Researcher: This site mixes basic side chains with exposed isoleucines and tyrosines, so a binder has to cover greasy patches while accommodating the charges beside them. The target is a bacterial DUF4258 domain-containing protein, and the binder is a 74-residue minibinder.

Target sequence: MRWILGWKWTDHVISQMKERNIQENLIELTLDNPDEIAVGNRERKIYQKKFEDKLLRVIVDGDKIITAYFTKKISKYLSKGESK

Starting binder: SNLSQDEIQDELAALVRLARGAGTASEVIRIAGENMSPDTVRFVRSLARSGQLTSGRELVSLLADIAGEDPENQ

A model of the two together, with the target as the first chain:
Amino acid sequence: MRWILGWKWTDHVISQMKERNIQENLIELTLDNPDEIAVGNRERKIYQKKFEDKLLRVIVDGDKIITAYFTKKISKYLSKGESK
Amino acid sequence: SNLSQDEIQDELAALVRLARGAGTASEVIRIAGENMSPDTVRFVRSLARSGQLTSGRELVSLLADIAGEDPENQ
């Protein structure tokens, strides 16, 4: 487990981000300067930042990164997008 | 690697509904294996490991966050 800029990164999460081709610096940018933070279940937070035509969603529990993924369903998750 | 991330998310939304009553994470994963693509099953196993989750209810709550679903609301 590593601490990078106040966030816990497990070896498993690091491996999963590499497999999904998600650059760690994009996760850091999203955590530092999100477009929006959603509140998840069980006090989880979801940091969200748009990169081109995709939204990066970073799910955290406290200071631990649980997972991250890109989605094209931007309007589903951002309040500035078209509401559905 | 046959499904895009968004296709996996669609399957996760369905899994949240199907596994709502599961008591263990293993039961959630079994339901995924019976109903979803191998890509989605792998994603669910990875999430259970990341969260160190053995409870079905805890895993379903995490899946709901990822899929943008409310595990309790319609």

Modeller: All the structures and binding effects we discuss are predicted rather than measured. Each candidate is built on the current lead and compared with it. Edits are always in the binder, and I flag target residues as such.

Researcher: Take R42L/F43I/D65E. In helix 3, R42 grazes target E19 and F43 rests on target R20. In helix 4, D65 contacts target G40, N41 and R57 and salt-bridges target R44.

Modeller: The modelled interface deteriorates sharply, and no reliable pose emerges. Glutamate's extra carbon may misplace the carboxylate, but any of the three edits could be responsible.

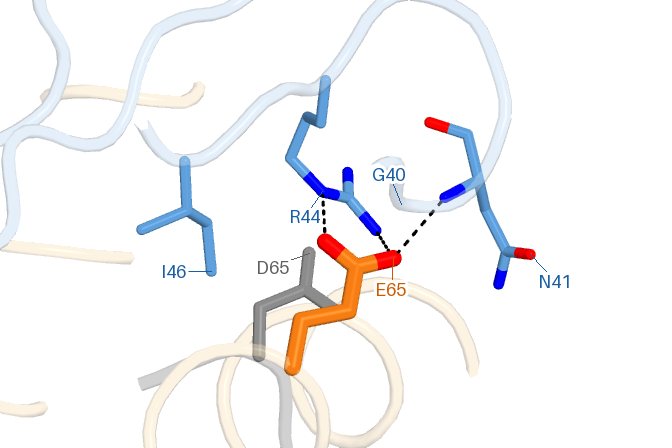
D65E beside target G40, N41, R44 and I46, with the old side chain gray, the new one orange and target residues blue. Here and below, any dashes link polar atoms that lie close in one sampled model; some don't hold up in repeat predictions, and the text doesn't count them.

Researcher: What about E58A? This helix 4 glutamate forms a salt bridge with target R42.

Modeller: It underperforms badly in silico. Alanine only brushes target E19, and binder A67 loses a backbone hydrogen bond to target Y77. The charge pair probably helps position the helix.

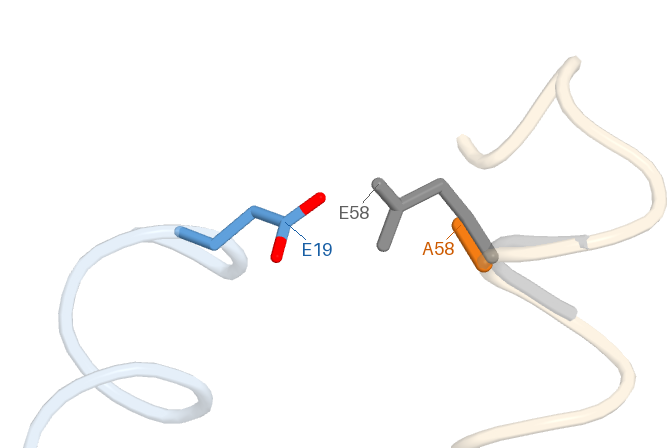
E58A near target E19, with the old binder laid onto the new pose.

Researcher: And R42V, at the arginine grazing target E19?

Modeller: The modelled interface deteriorates. Valine makes no lasting target contact, so even a light touch may matter when it puts a polar group near a carboxylate.

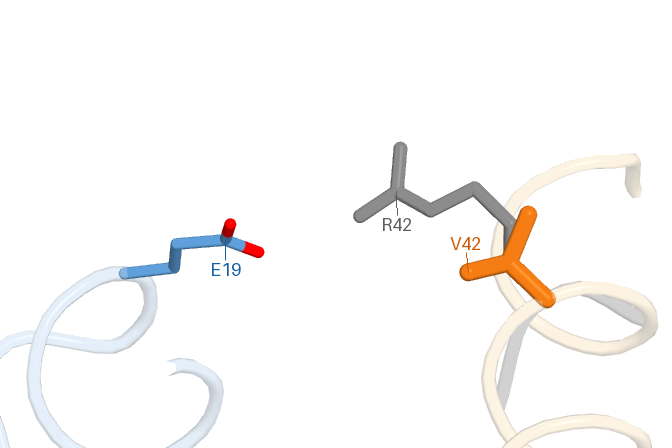
R42V with target E19.

Researcher: Consider Q5V/R49Y/L62A. Q5 in helix 1 lies against target Y69, R49 in helix 3 against target H12, and L62 in helix 4 against target R44 and I66.

Modeller: This candidate underperforms by a wide margin in silico. V5 and Y49 keep their partners, but A62 scarcely reaches target R44, and binder D10 loses its salt bridge to target K73. Uncovering the target's isoleucine is a plausible cost, though the edits are not separated.

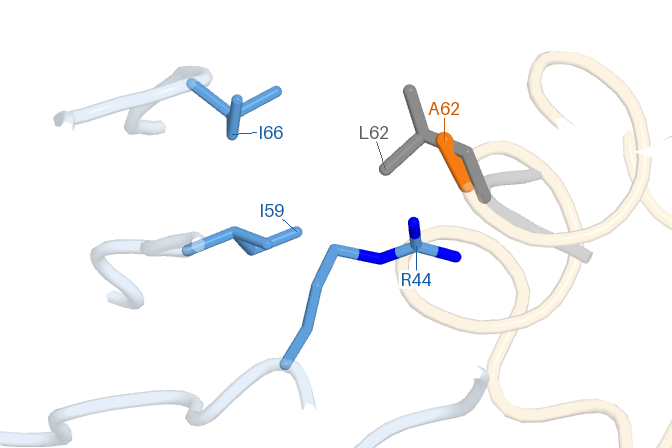
L62A with target R44, I59 and I66.

Researcher: How does D6Y/F43Y/R49P fare? D6 in helix 1 hydrogen-bonds to target T71 and the K72 backbone, while F43 and R49 touch target R20 and H12.

Modeller: The modelled interface deteriorates greatly. Y43 and P49 retain their contacts, and Y6 leans on target F70, T71 and K72 without aspartate's hydrogen bonds. Binder S46 and S50 also lose hydrogen bonds, perhaps because proline distorts their helix. Either loss could contribute.

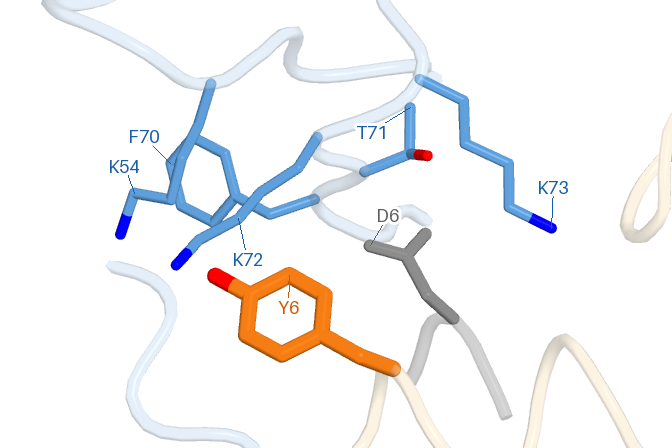
D6Y among target K54, F70, T71, K72 and K73.

Researcher: Q5N shortens the glutamine lying against target Y69.

Modeller: In silico, it underperforms. Asparagine hydrogen-bonds to the target F70 backbone but leaves the tyrosine, apparently a poor exchange in this setting.

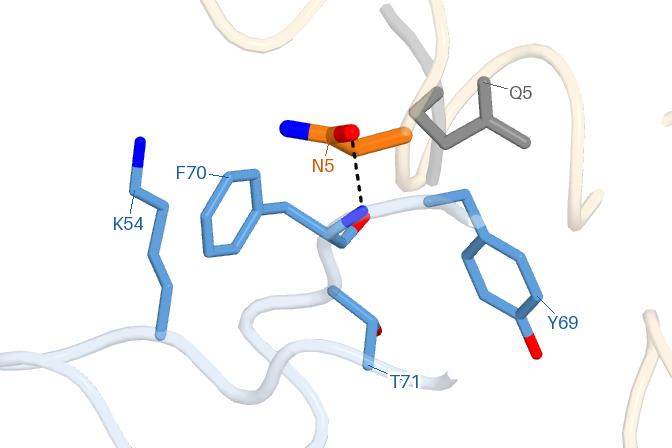
Q5N with target K54, Y69, F70 and T71.

Researcher: What happens with D6F/D10R/G68A? D6 bonds to target T71 and K72, its helix neighbour D10 pairs with target K73, and loop residue G68 skims target K76 and Y77.

Modeller: The modelled interface deteriorates severely, leaving no trustworthy pose. Removing two acids and adding a positive charge beside the target's lysines is a likely cause, though I cannot apportion the blame.

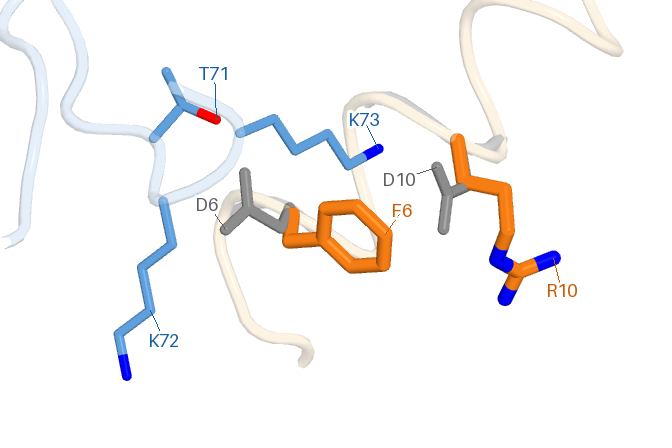
D6F and D10R near target T71, K72 and K73, with the variant laid onto the earlier design's pose.

Researcher: Then Q9M? This helix 1 glutamine hydrogen-bonds to target Y69 and Y77 and also rests on Y69.

Modeller: It outperforms in silico and becomes the current lead. Methionine gives up both hydrogen bonds but stays against target Y69, while binder I66 gains a backbone bond to target R57. A flexible nonpolar chain may suit the ring better than an amide, which is costly to take out of water.

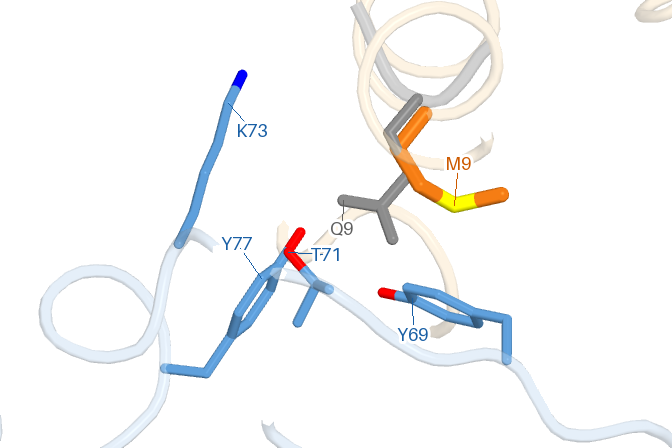
Q9M with target Y69, T71, K73 and Y77.

Researcher: L62W enlarges the leucine that covers target R44 and I66.

Modeller: The modelled interface deteriorates. Tryptophan keeps those partners and adds target I59 and D61, but binder L47 and I66 both lose touch with target T67. Its bulk may displace neighbouring packing.

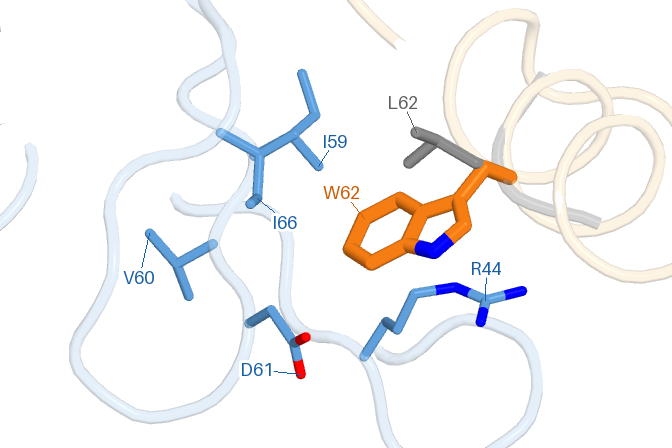
L62W with target R44, I59, V60, D61 and I66.

Researcher: What of F43Q/R49H/I66E? F43 and R49 touch target R20 and H12. Binder I66, in helix 4, sits against target I59, T67 and Y69.

Modeller: That underperforms heavily in silico. Q43 hydrogen-bonds to target R20, E66 forms a salt bridge with it, and H49 stays on target H12. Yet E66 also lies against target I59 and Y69, and burying charge there may cost more than the new bonds repay. The other edits could share responsibility.

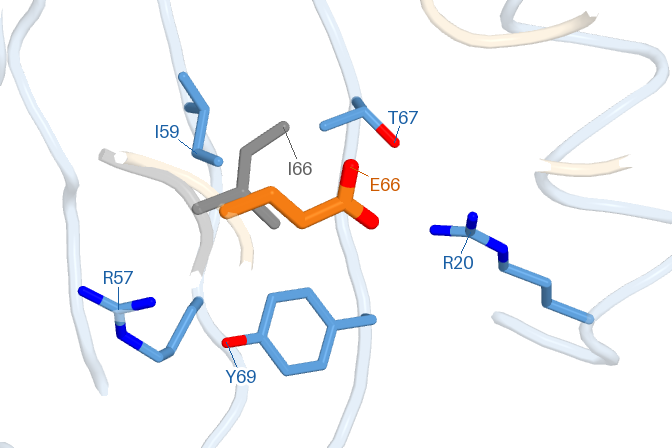
I66E with target R20, R57, I59, T67 and Y69.

Researcher: R57S removes a helix 4 positive charge that sits close to target R42.

Modeller: The modelled interface is essentially unchanged, so the current lead stays. Serine has no steady partner, and binder S61 regains contact with target N41. Any repulsion between the arginines seems mild, perhaps because water screens it.

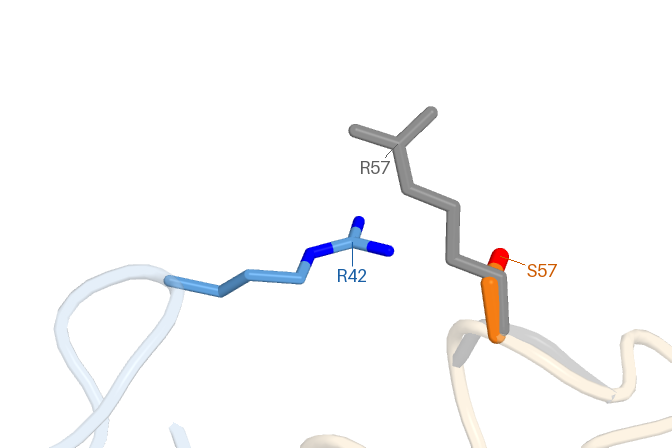
R57S with target R42.

Researcher: And G68P? In the current lead, this loop glycine only grazes target R57 and Y77.

Modeller: The modelled interface improves, and P68 joins M9 in the current lead. Proline rests on target Y77 and makes a backbone hydrogen bond to target K76, which binder A67 gives up. Its ring probably offers the tyrosine a nonpolar face while stiffening the loop.

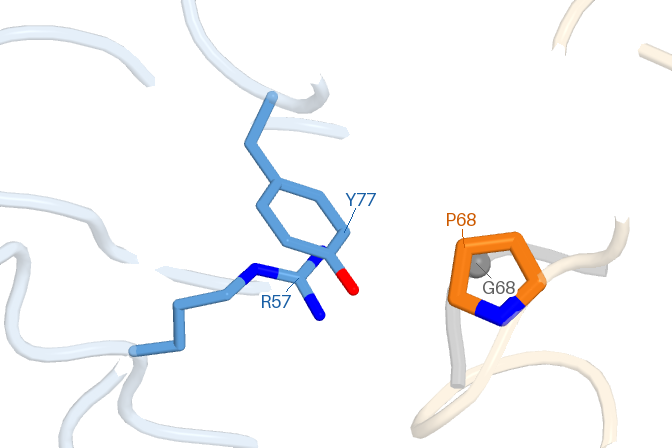
G68P with target R57 and Y77.

Researcher: How about S50M? This helix 3 serine touches target I66 and makes hydrogen bonds involving target K64 and the I66 backbone.

Modeller: It holds about level in silico and is not kept. Methionine spreads across target T10, H12, V13 and I66, but the bond to the I66 backbone goes, as do two from binder S46. Added packing and lost hydrogen bonds may cancel.

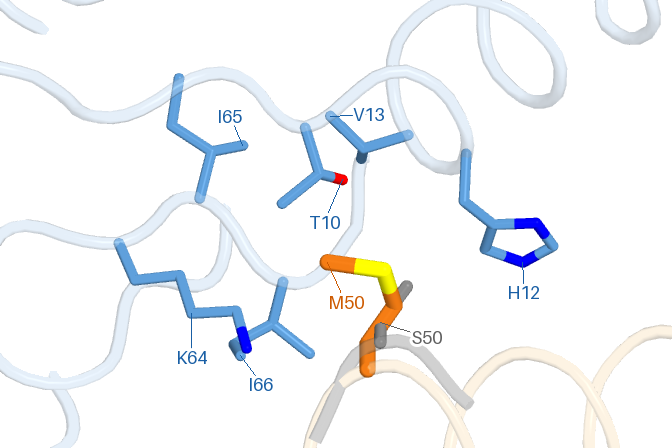
S50M with target T10, H12, V13, K64, I65 and I66.

Researcher: Consider Q5N/G23R/G51M. Q5 now touches target Y69 and bonds to the target F70 backbone. Loop residue G23 has no regular partner, and G51 in helix 3 just reaches target I66.

Modeller: The combination outperforms in silico, and all three edits enter the current lead. N5 bonds to target R20 and the F70 backbone, M51 lies against target K64 and I66, and R23 stays clear of the target. Elsewhere, binder R42 gains a salt bridge to target E19, and binder F43 moves from target R20 to H12. Methionine's added cover is an appealing explanation, but it is not isolated. Q5N alone underperformed in the starting design, so either its effect depends on context or its companions outweigh it.

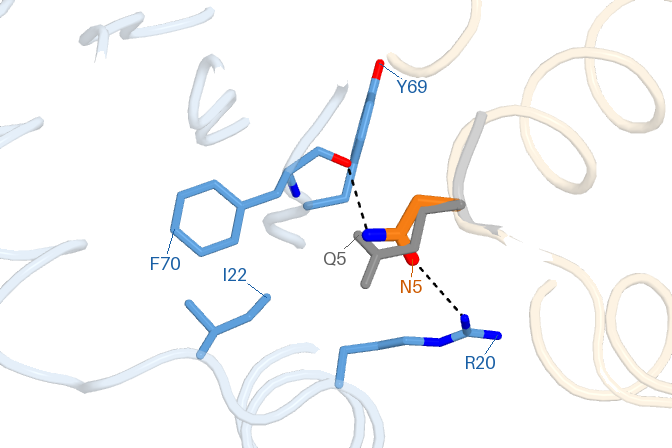
Q5N with target R20, I22, Y69 and F70.

Researcher: What about S46A/R57L/D65Y? S46 hydrogen-bonds to target H12, binder R57 is again near target R42, and D65 engages target G40, N41 and R44.

Modeller: The modelled interface deteriorates markedly, and the pose shifts. A46 has a backbone bond to target H12 and touches target Q16, while L57 has no stable contact. Y65 bonds to the backbone of target A38, G40 and I46 but cannot form the salt bridge with R44. I suspect that loss, without being able to single it out.

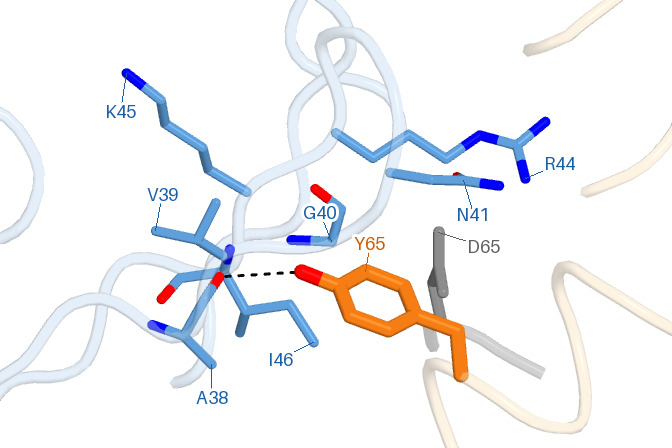
D65Y with target A38, V39, G40, N41, R44, K45 and I46.

Researcher: Take D6Q/M9F/M51R. D6 bonds to target T71 and K72, M9 rests on target Y69, and M51 covers target K64 and I66.

Modeller: In silico, it underperforms drastically, with no dependable pose. Losing an acid near lysines, fitting a rigid ring at position 9 and placing arginine beside target K64 could each be costly.

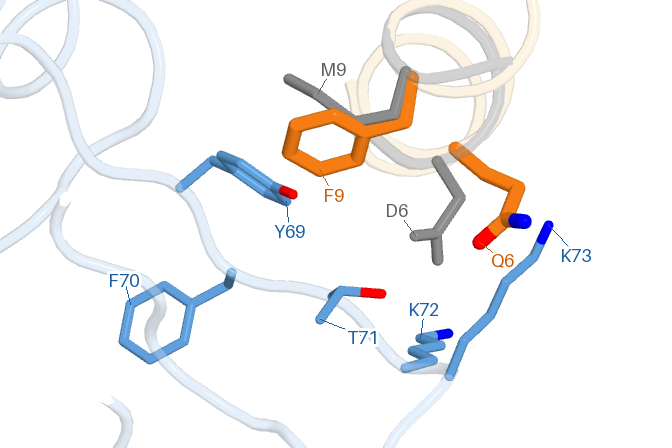
D6Q and M9F near target Y69, F70, T71, K72 and K73, with the variant laid onto the earlier design's pose.

Researcher: And R42H, now that the binder's arginine pairs with target E19?

Modeller: The modelled interface stays much the same, and the current lead is retained. Histidine hydrogen-bonds to target E19, while binder N5 loses its bond to target R20. A hydrogen-bond donor, which valine lacks, may be enough here.

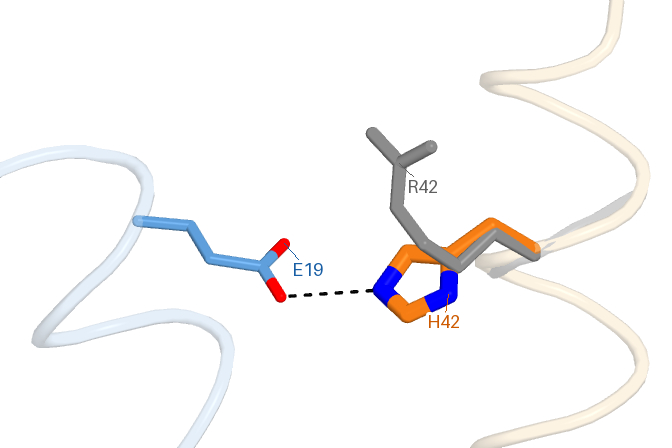
R42H with target E19.

Researcher: Which design comes out best overall?

Modeller: It is the one carrying Q5N/Q9M/G23R/G51M/G68P, which far outperforms the start in silico and has a confidently predicted interface.

Final binder: SNLSNDEIMDELAALVRLARGARTASEVIRIAGENMSPDTVRFVRSLARSMQLTSGRELVSLLADIAPEDPENQ

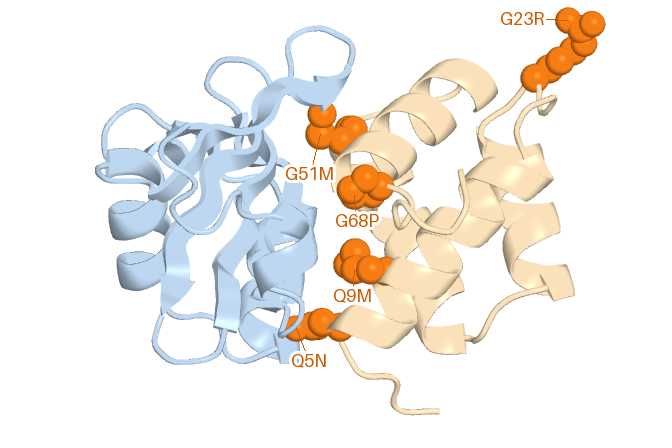
The whole final complex, with the target pale blue, the binder pale orange and side chains that differ from the start as orange spheres.

Researcher: So what does this target want from a binder?

Modeller: The predictions favor acids facing its basic residues: binder E58 at target R42, D65 at target R44, and D6 and D10 near target K73. Only E58 is tested alone, but every candidate that replaces one of these fares much worse. A hydrogen-bond donor, arginine or histidine, suits position 42 opposite target E19.

Between the charges, they favor well-fitted nonpolar side chains. M9 on target Y69 and P68 on target Y77 have the clearest support. Binder L62 and M51 cover target I66, and binder I66 covers target I59, though the case for the latter two rests on combined edits. Positions 50 and 57 tolerate the single edits tried, and position 5 remains ambiguous.

The predictions argue against removing those acids or crowding position 62 and, less directly, against shrinking L62, putting charge at binder position 66 or placing proline within helix 3. Extra contacts seem to help only when they preserve enough of the packing and charge pairing around them.